Biochemist: What is the target, and where does the binder sit?

Structural biologist: It is a bacterial protein containing an HMA, or heavy-metal-associated, domain. The site spans a cysteine- and histidine-bearing stretch near the start of the chain and a helix end and loop further along. All the structures and binding outcomes here are computed, and none is measured.

Biochemist: The target's sequence is MLKLKVPDMSCGHCAGTIEKAVKSVDPTARVTVDLGSSTVAVETGADEHAICDVIRSAGYDNEKLAV

The starting design, a 94-residue minibinder, is SNLAAAIRTPGDADRIDVERLTDPDEVIDIIHRVRNLDKAAANRFVRRLEDRHSADRLLRIVRRIEERQLEGMAKYAALLLERAERKAAALANQ

Folding the sequences together gives this model.
Amino acid sequence: MLKLKVPDMSCGHCAGTIEKAVKSVDPTARVTVDLGSSTVAVETGADEHAICDVIRSAGYDNEKLAV
Amino acid sequence: SNLAAAIRTPGDADRIDVERLTDPDEVIDIIHRVRNLDKAAANRFVRRLEDRHSADRLLRIVRRIEERQLEGMAKYAALLLERAERKAAALANQ
């Protein structure tokens, strides 16, 4: 499981945008967004760098969490 | 587009009167240029759009963002869409 800090998330449409971005790389990924903690959890078999890059290309800086 | 080309520092966007921006493509060009300079300045500009533009004007910008597919812009479509929906809901409750 890939966990990301995404400080620029502020609303439900942001969560949907991130999910669409992730699923453009891995359509079978499971994406969980927590707006309260500004975190995204991604269950994916795809390359983690590709997932981080596609979220960044949607406009959301992100950092991998070390847990 | 001409206003976007004139932006040289992040503060240049702070001086733009967003109520006079009627062309969604010009709005998008400004956001795209400012975000490449300073994302905080782009966020301030977008907040002014959210505050000052009607739901209909915000939705026109969202549609053009989705059509143009510029790098890094989907975040702004999400923000503007959320605000447009809130404004539309407030009118419906009057």
């Amino acid at each position: 499981m890939l966990k990301l800090k995404v400080p620029d998330m502020s609303c439900g449409h942001c969560a949907g945008t991130i999910e669409k971005a992730v699923k453009s790389v891995d359509p079978t990924a499971r994406v969980t967004v927590d707006l309260g903690s500004s975190t995204v959890a991604v269950e994916t078999g795809a390359d983690e760098h590709a997932i981080c890059d596609v979220i960044r290309s949607a406009g959301y800086d992100n950092e991998k969490l070390a847990v | 587009s001409n206003l976007a080309a004139a932006i040289r520092t992040p503060g240049d966007a702070d001086r733009i009167d967003v109520e006079r921006l009627t062309d969604p493509d010009e709005v998008i060009d400004i956001i795209h240029r400012v975000r490449n300079l300073d994302k905080a300045a782009a966020n301030r500009f977008v907040r002014r759009l959210e505050d000052r533009h009607s739901a209909d004007r915000l939705l026109r910008i969202v549609r053009r963002i989705e059509e143009r597919q510029l790098e890094g812009m989907a975040k702004y479509a999400a923000l503007l869409l959320e605000r447009a929906e809130r404004k539309a809901a407030a009118l419906a409750n009057q």

How do they meet?

Structural biologist: Mostly through the binder's helix 6, which runs from target A58, G59 and Y60 across to C11, H13 and C14. The preceding binder loop touches target S57, while binder K39 and K75 form salt bridges with target D61 and D8, respectively.

Biochemist: Each trial mutates the current lead, initially this design. Does K75→A favour binding or disfavour it?

Structural biologist: It strongly disfavours it in the prediction, leaving no reliable pose. Besides pairing with target D8, K75 lies against G59 and Y60 and makes a backbone hydrogen bond with A58. Alanine probably lacks the reach and charge to serve this patch.

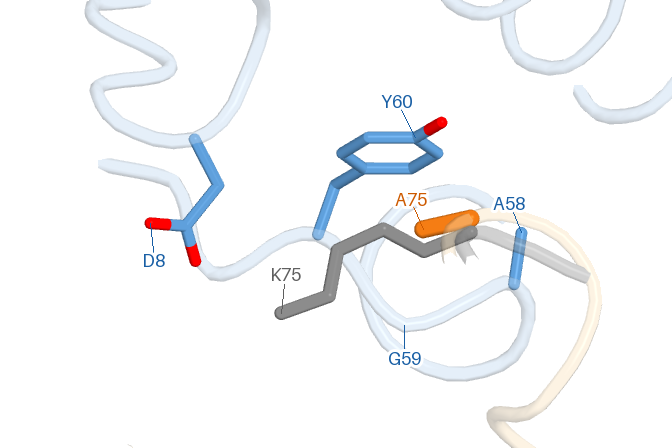
K75→A overlaid on the earlier pose beside target D8, A58, G59 and Y60, with the old side chain gray, the new one orange and target residues blue. These views use one predicted model apiece and draw its polar contacts as dashes; the text follows the consensus of the predictions, so the two can differ.

Biochemist: True or false: E85→Q would outperform the current lead.

Structural biologist: False, it is predicted to underperform. Further along helix 6, E85 hydrogen-bonds to target H13 and rests against it. Glutamine keeps the bond but loses the packing, and a neutral amide may partner histidine less well than a carboxylate does.

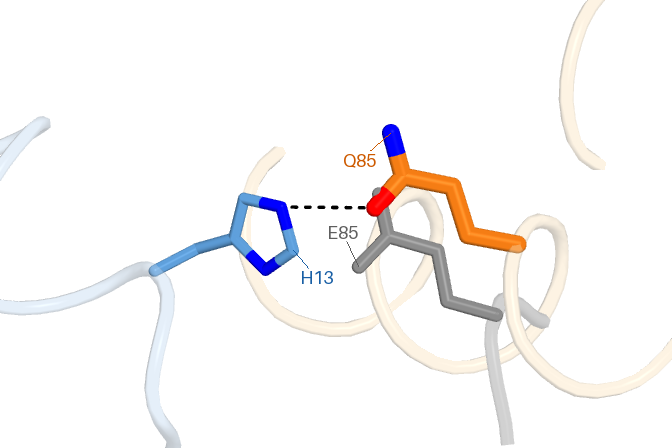
E85→Q beside target H13.

Biochemist: Does K39→R, in helix 4, make the binder stick better?

Structural biologist: No, predicted binding stays roughly where it was. Arginine makes the same salt bridge with target D61, so either positive side chain seems to serve. The lead keeps lysine.

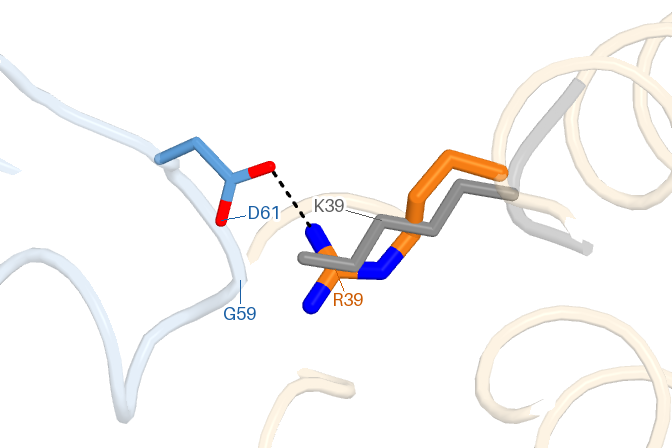
K39→R near target G59 and D61.

Biochemist: Is E85→K favourable or unfavourable?

Structural biologist: Very unfavourable, as modelled, with no dependable placement of the binder. Lysine cannot accept a hydrogen bond from target H13 as glutamate and glutamine can, which may explain why reversing the charge costs more than removing it.

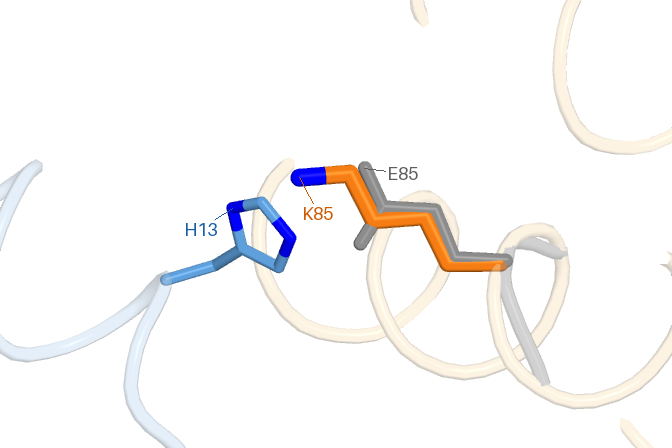
E85→K superimposed on the earlier pose, with target H13.

Biochemist: True or false: E71→Q would beat the current lead.

Structural biologist: False, it is expected to bind less well. E71, in the loop before helix 6, hydrogen-bonds to target S57 and nestles against it. Glutamine retains only the bond, suggesting that the acid fits more snugly.

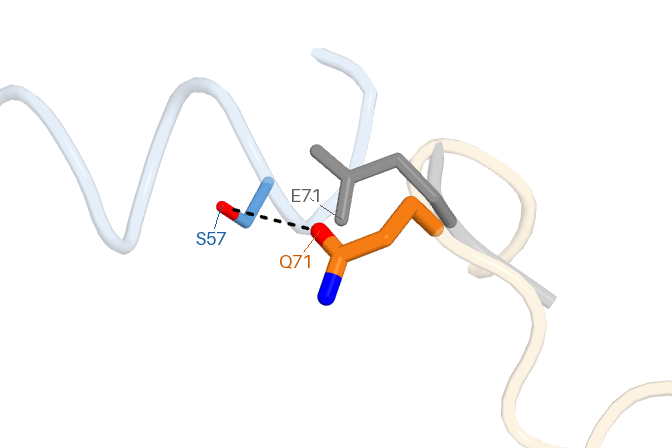
E71→Q beside target S57.

Biochemist: Does E82→Q improve the grip?

Structural biologist: No, it makes predicted binding worse. Both side chains lie against target C11 and H13 from helix 6, and glutamine even adds a hydrogen bond to the backbone of G12. The contacts don't explain the decline, though the lost charge might.

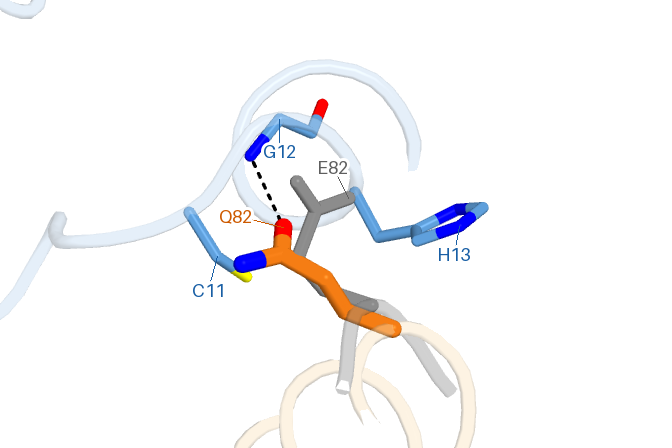
E82→Q with target C11, G12 and H13.

Biochemist: Does K75→R help or hinder binding?

Structural biologist: It helps, by prediction, and becomes the current lead. Arginine preserves the contacts with target A58, G59 and Y60, but rests against D8 where lysine formed a salt bridge. Binder K39 now bridges to D8 as well as D61. The gain may come from that rearrangement, from arginine's broad, flat tip, or both.

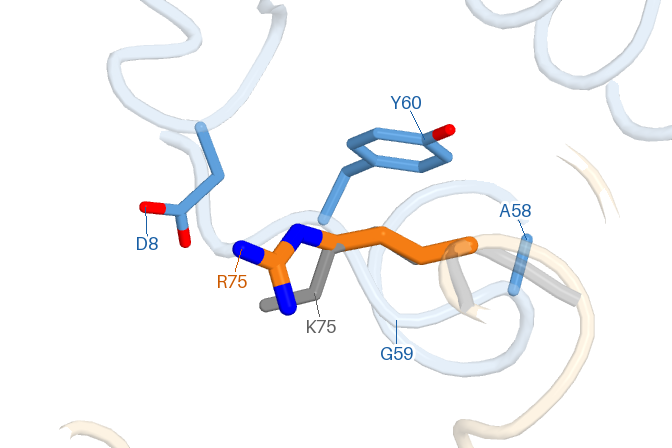
K75→R among target D8, A58, G59 and Y60.

Biochemist: True or false: A74→K would outperform this lead.

Structural biologist: False, it is predicted to fall far behind, with no convincing pose. A74, early in helix 6, sits against target A58 and shares a backbone hydrogen bond with it. Lysine would bring a charge to a nonpolar contact, probably at a cost in lost hydration.

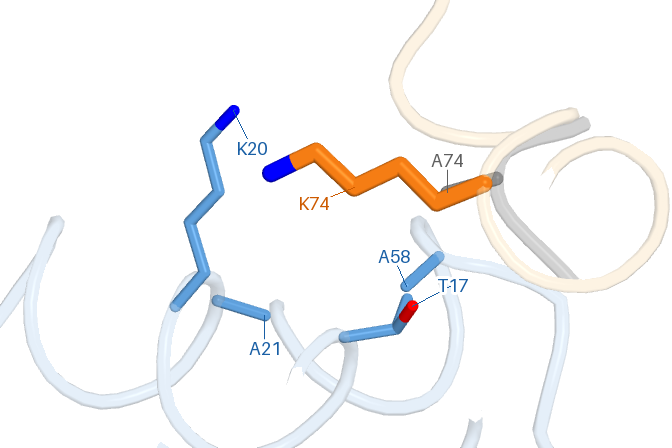
A74→K overlaid on the earlier pose near target T17, K20, A21 and A58.

Biochemist: With R75 in place, does E85→K make the binder stick better?

Structural biologist: No, modelled binding is again much worse, and the docking is uncertain. E85 still hydrogen-bonds to target H13 in this lead, and arginine at 75 apparently cannot compensate for replacing that acceptor.

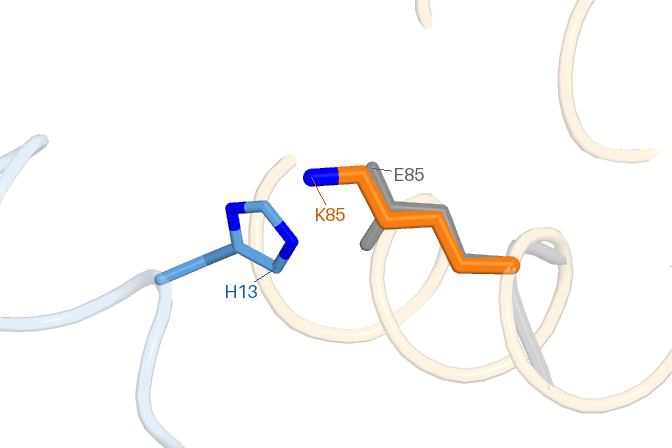
E85→K superimposed on the R75 design's pose, with target H13.

Biochemist: Does A74→L favour binding or disfavour it?

Structural biologist: It favours it in the prediction, so L74 joins R75 in the current lead. Leucine keeps alanine's backbone bond and packing with target A58 and gains no new partner. It plausibly covers more nonpolar surface while still suiting a helix.

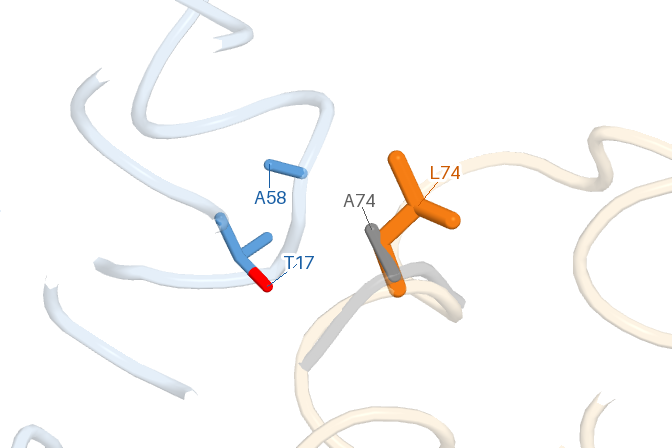
A74→L near target T17 and A58.

Biochemist: True or false: M73→K would do better than the current lead.

Structural biologist: False, it is expected to do far worse, and no trustworthy pose emerges. M73, in helix 6, only grazes target S57 and A58, so its contacts don't account for this. It may help support the binder's own structure.

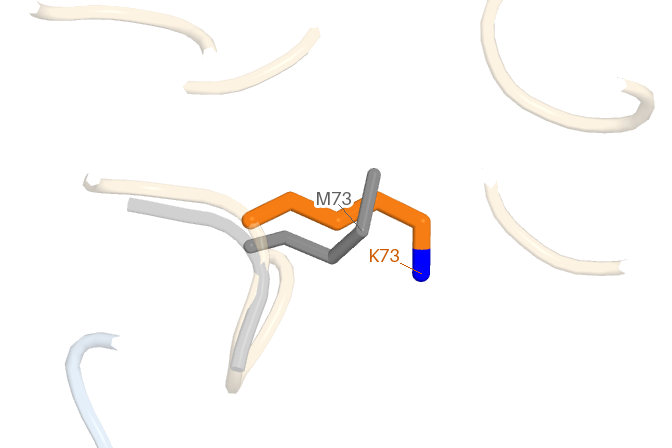
M73→K, with no target residue close enough to be drawn.

Biochemist: Does L74→V tighten binding?

Structural biologist: No, predicted binding is far worse, without a well-defined pose. Leucine's contact with target A58 seems to need more than hydrophobicity. Since the smaller alanine is tolerated, valine's branching next to the backbone is the likelier problem, as it suits helices poorly and could crowd the backbone bond.

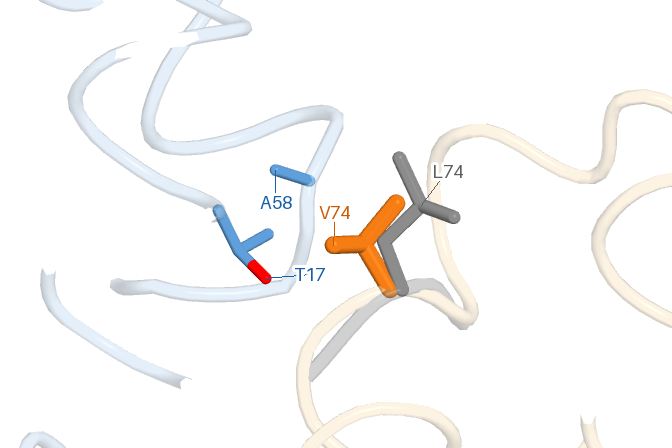
L74→V overlaid on the earlier pose near target T17 and A58.

Biochemist: Is G72→M good or bad for binding?

Structural biologist: Very bad, according to the prediction, which cannot place the binder with confidence. G72, in the loop, makes a backbone hydrogen bond with target S57. So close an approach may leave no room for a side chain.

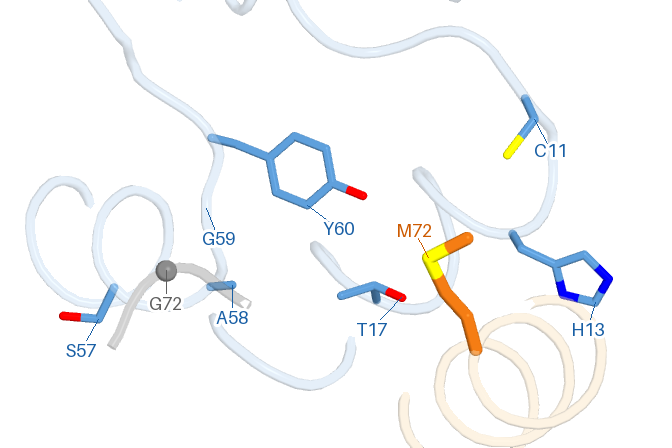
G72→M overlaid on the earlier pose amid target C11, H13, T17, S57, A58, G59 and Y60.

Biochemist: True or false: G72→A would outperform the current lead.

Structural biologist: False, it is predicted to underperform badly, again with no settled pose. Even a methyl group seems too much. The bond to target S57 may require glycine's small size or a backbone conformation that other residues adopt poorly.

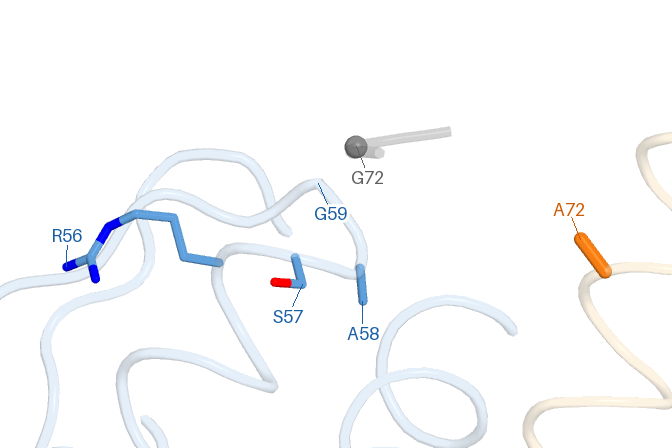
G72→A superimposed on the earlier pose beside target R56, S57, A58 and G59.

Biochemist: Does E82→F make the binder hold on better?

Structural biologist: No, computed binding is much worse. Phenylalanine touches target C11 and H13 just as glutamate does, so the contacts offer no explanation. As with glutamine, the acid is gone, and a bulky ring may suit this spot even less.

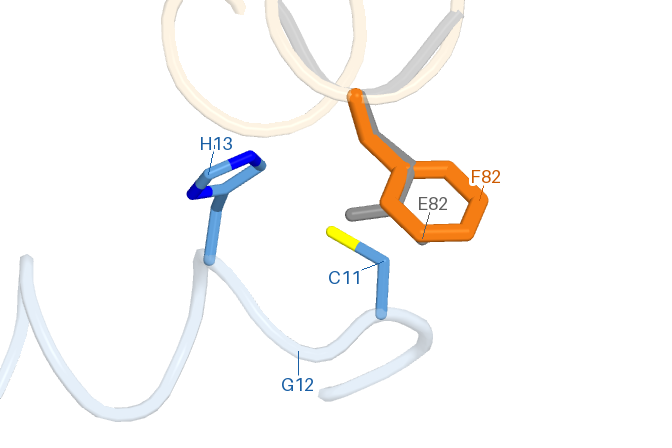
E82→F with target C11, G12 and H13.

Biochemist: Does L74→G favour binding or disfavour it?

Structural biologist: It heavily disfavours it, as modelled. The backbone bond with target A58 survives but the packing against it disappears, and a new hydrogen bond from binder E82 to the target's G12 backbone does not compensate. Glycine probably loosens the helix too.

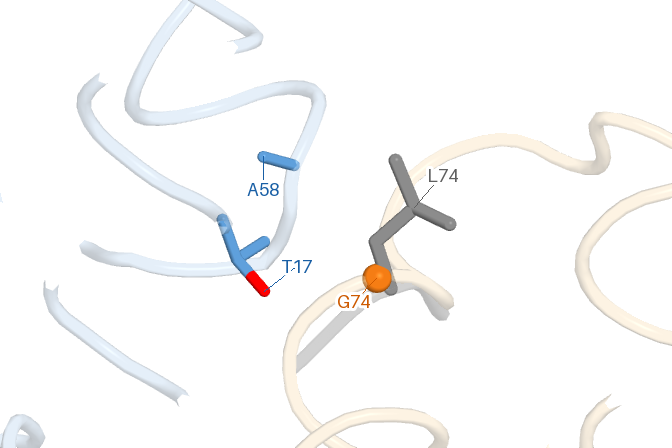
L74→G near target T17 and A58.

Biochemist: True or false: with L74 present, R75→K would beat the current lead.

Structural biologist: False, it is predicted to underperform. Lysine regains the salt bridge with target D8 and keeps the other packing, at G59 and Y60, but loses the hydrogen bond arginine makes to the G59 backbone in this lead. That agrees with the earlier preference for arginine, which stays.

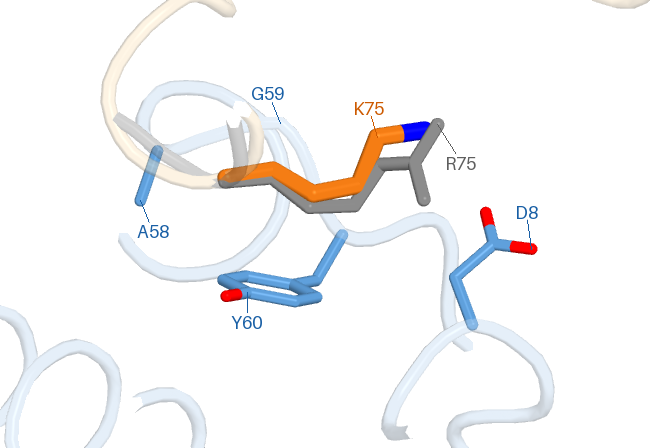
R75→K among target D8, A58, G59 and Y60.

Biochemist: Does A78→P make the binder stick better?

Structural biologist: No, predicted binding is far worse. A78 fits against target H13 and C14, whereas proline touches only H13. Binder E82 also loses its packing with C11, and E85 its packing with H13. Binder R35 gains a hydrogen bond to the target's G59 backbone and R75 a salt bridge with D8, but these are not enough. Proline, lacking a backbone NH, probably distorts helix 6.

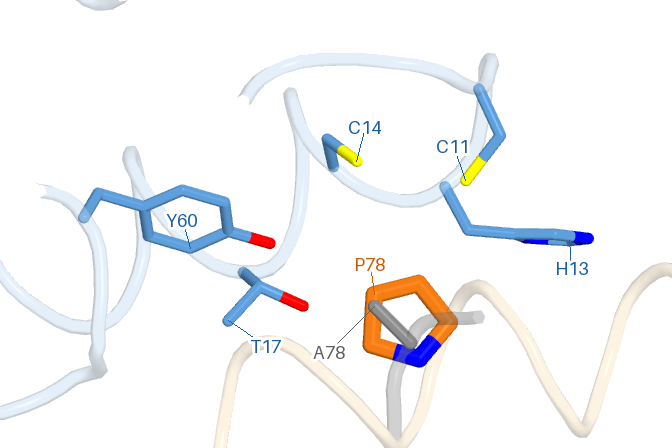
A78→P with target C11, H13, C14, T17 and Y60.

Biochemist: Does E82→R help or hinder binding?

Structural biologist: It hinders it greatly in the prediction, although arginine still lies against target C11 and H13. Every replacement tried here keeps that packing and fares worse, which points to negative charge, perhaps together with size, as what matters.

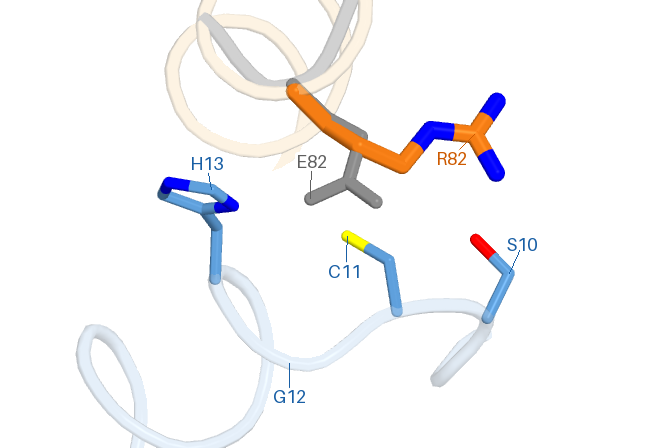
E82→R with target S10, C11, G12 and H13.

Biochemist: Which design comes out best overall?

Structural biologist: The one carrying A74→L + K75→R. It is predicted to bind far better than the start, with a confidently modelled interface. Its sequence is SNLAAAIRTPGDADRIDVERLTDPDEVIDIIHRVRNLDKAAANRFVRRLEDRHSADRLLRIVRRIEERQLEGMLRYAALLLERAERKAAALANQ

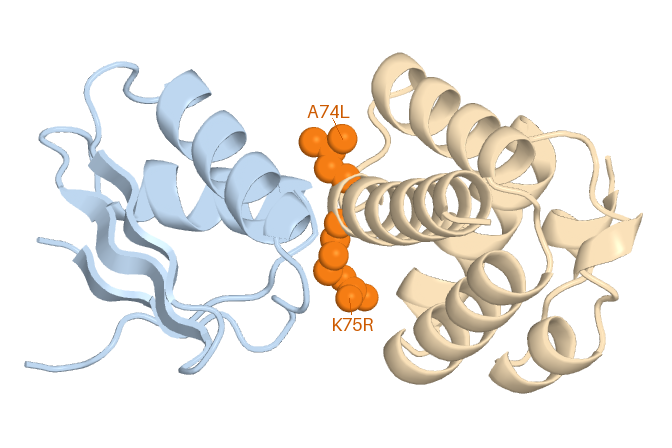
The whole final complex, with the target pale blue, the binder pale orange and the side chains that differ from the start as orange spheres.

Biochemist: So what does this target want from a binder?

Structural biologist: The predictions favour close backbone pairing with target S57 and A58, made by binder residues 72, 74 and 75. That goes best with glycine at 72, a helix-friendly nonpolar residue such as leucine at 74, and arginine at 75 lying across target D8, G59 and Y60. Glutamate is preferred at 71, and methionine over lysine at 73. A positive side chain at 39 pairs with target D61, and in the best design with D8 too.

Around target C11, H13 and C14, they favour an unbroken helix with alanine at 78 and glutamates at 82 and 85. Binder L81 also rests against H13, though no trial tests it. They argue against a side chain at 72, lysine, valine or glycine at 74, alanine at 75, proline at 78, and removing or reversing the negative charges beside target H13.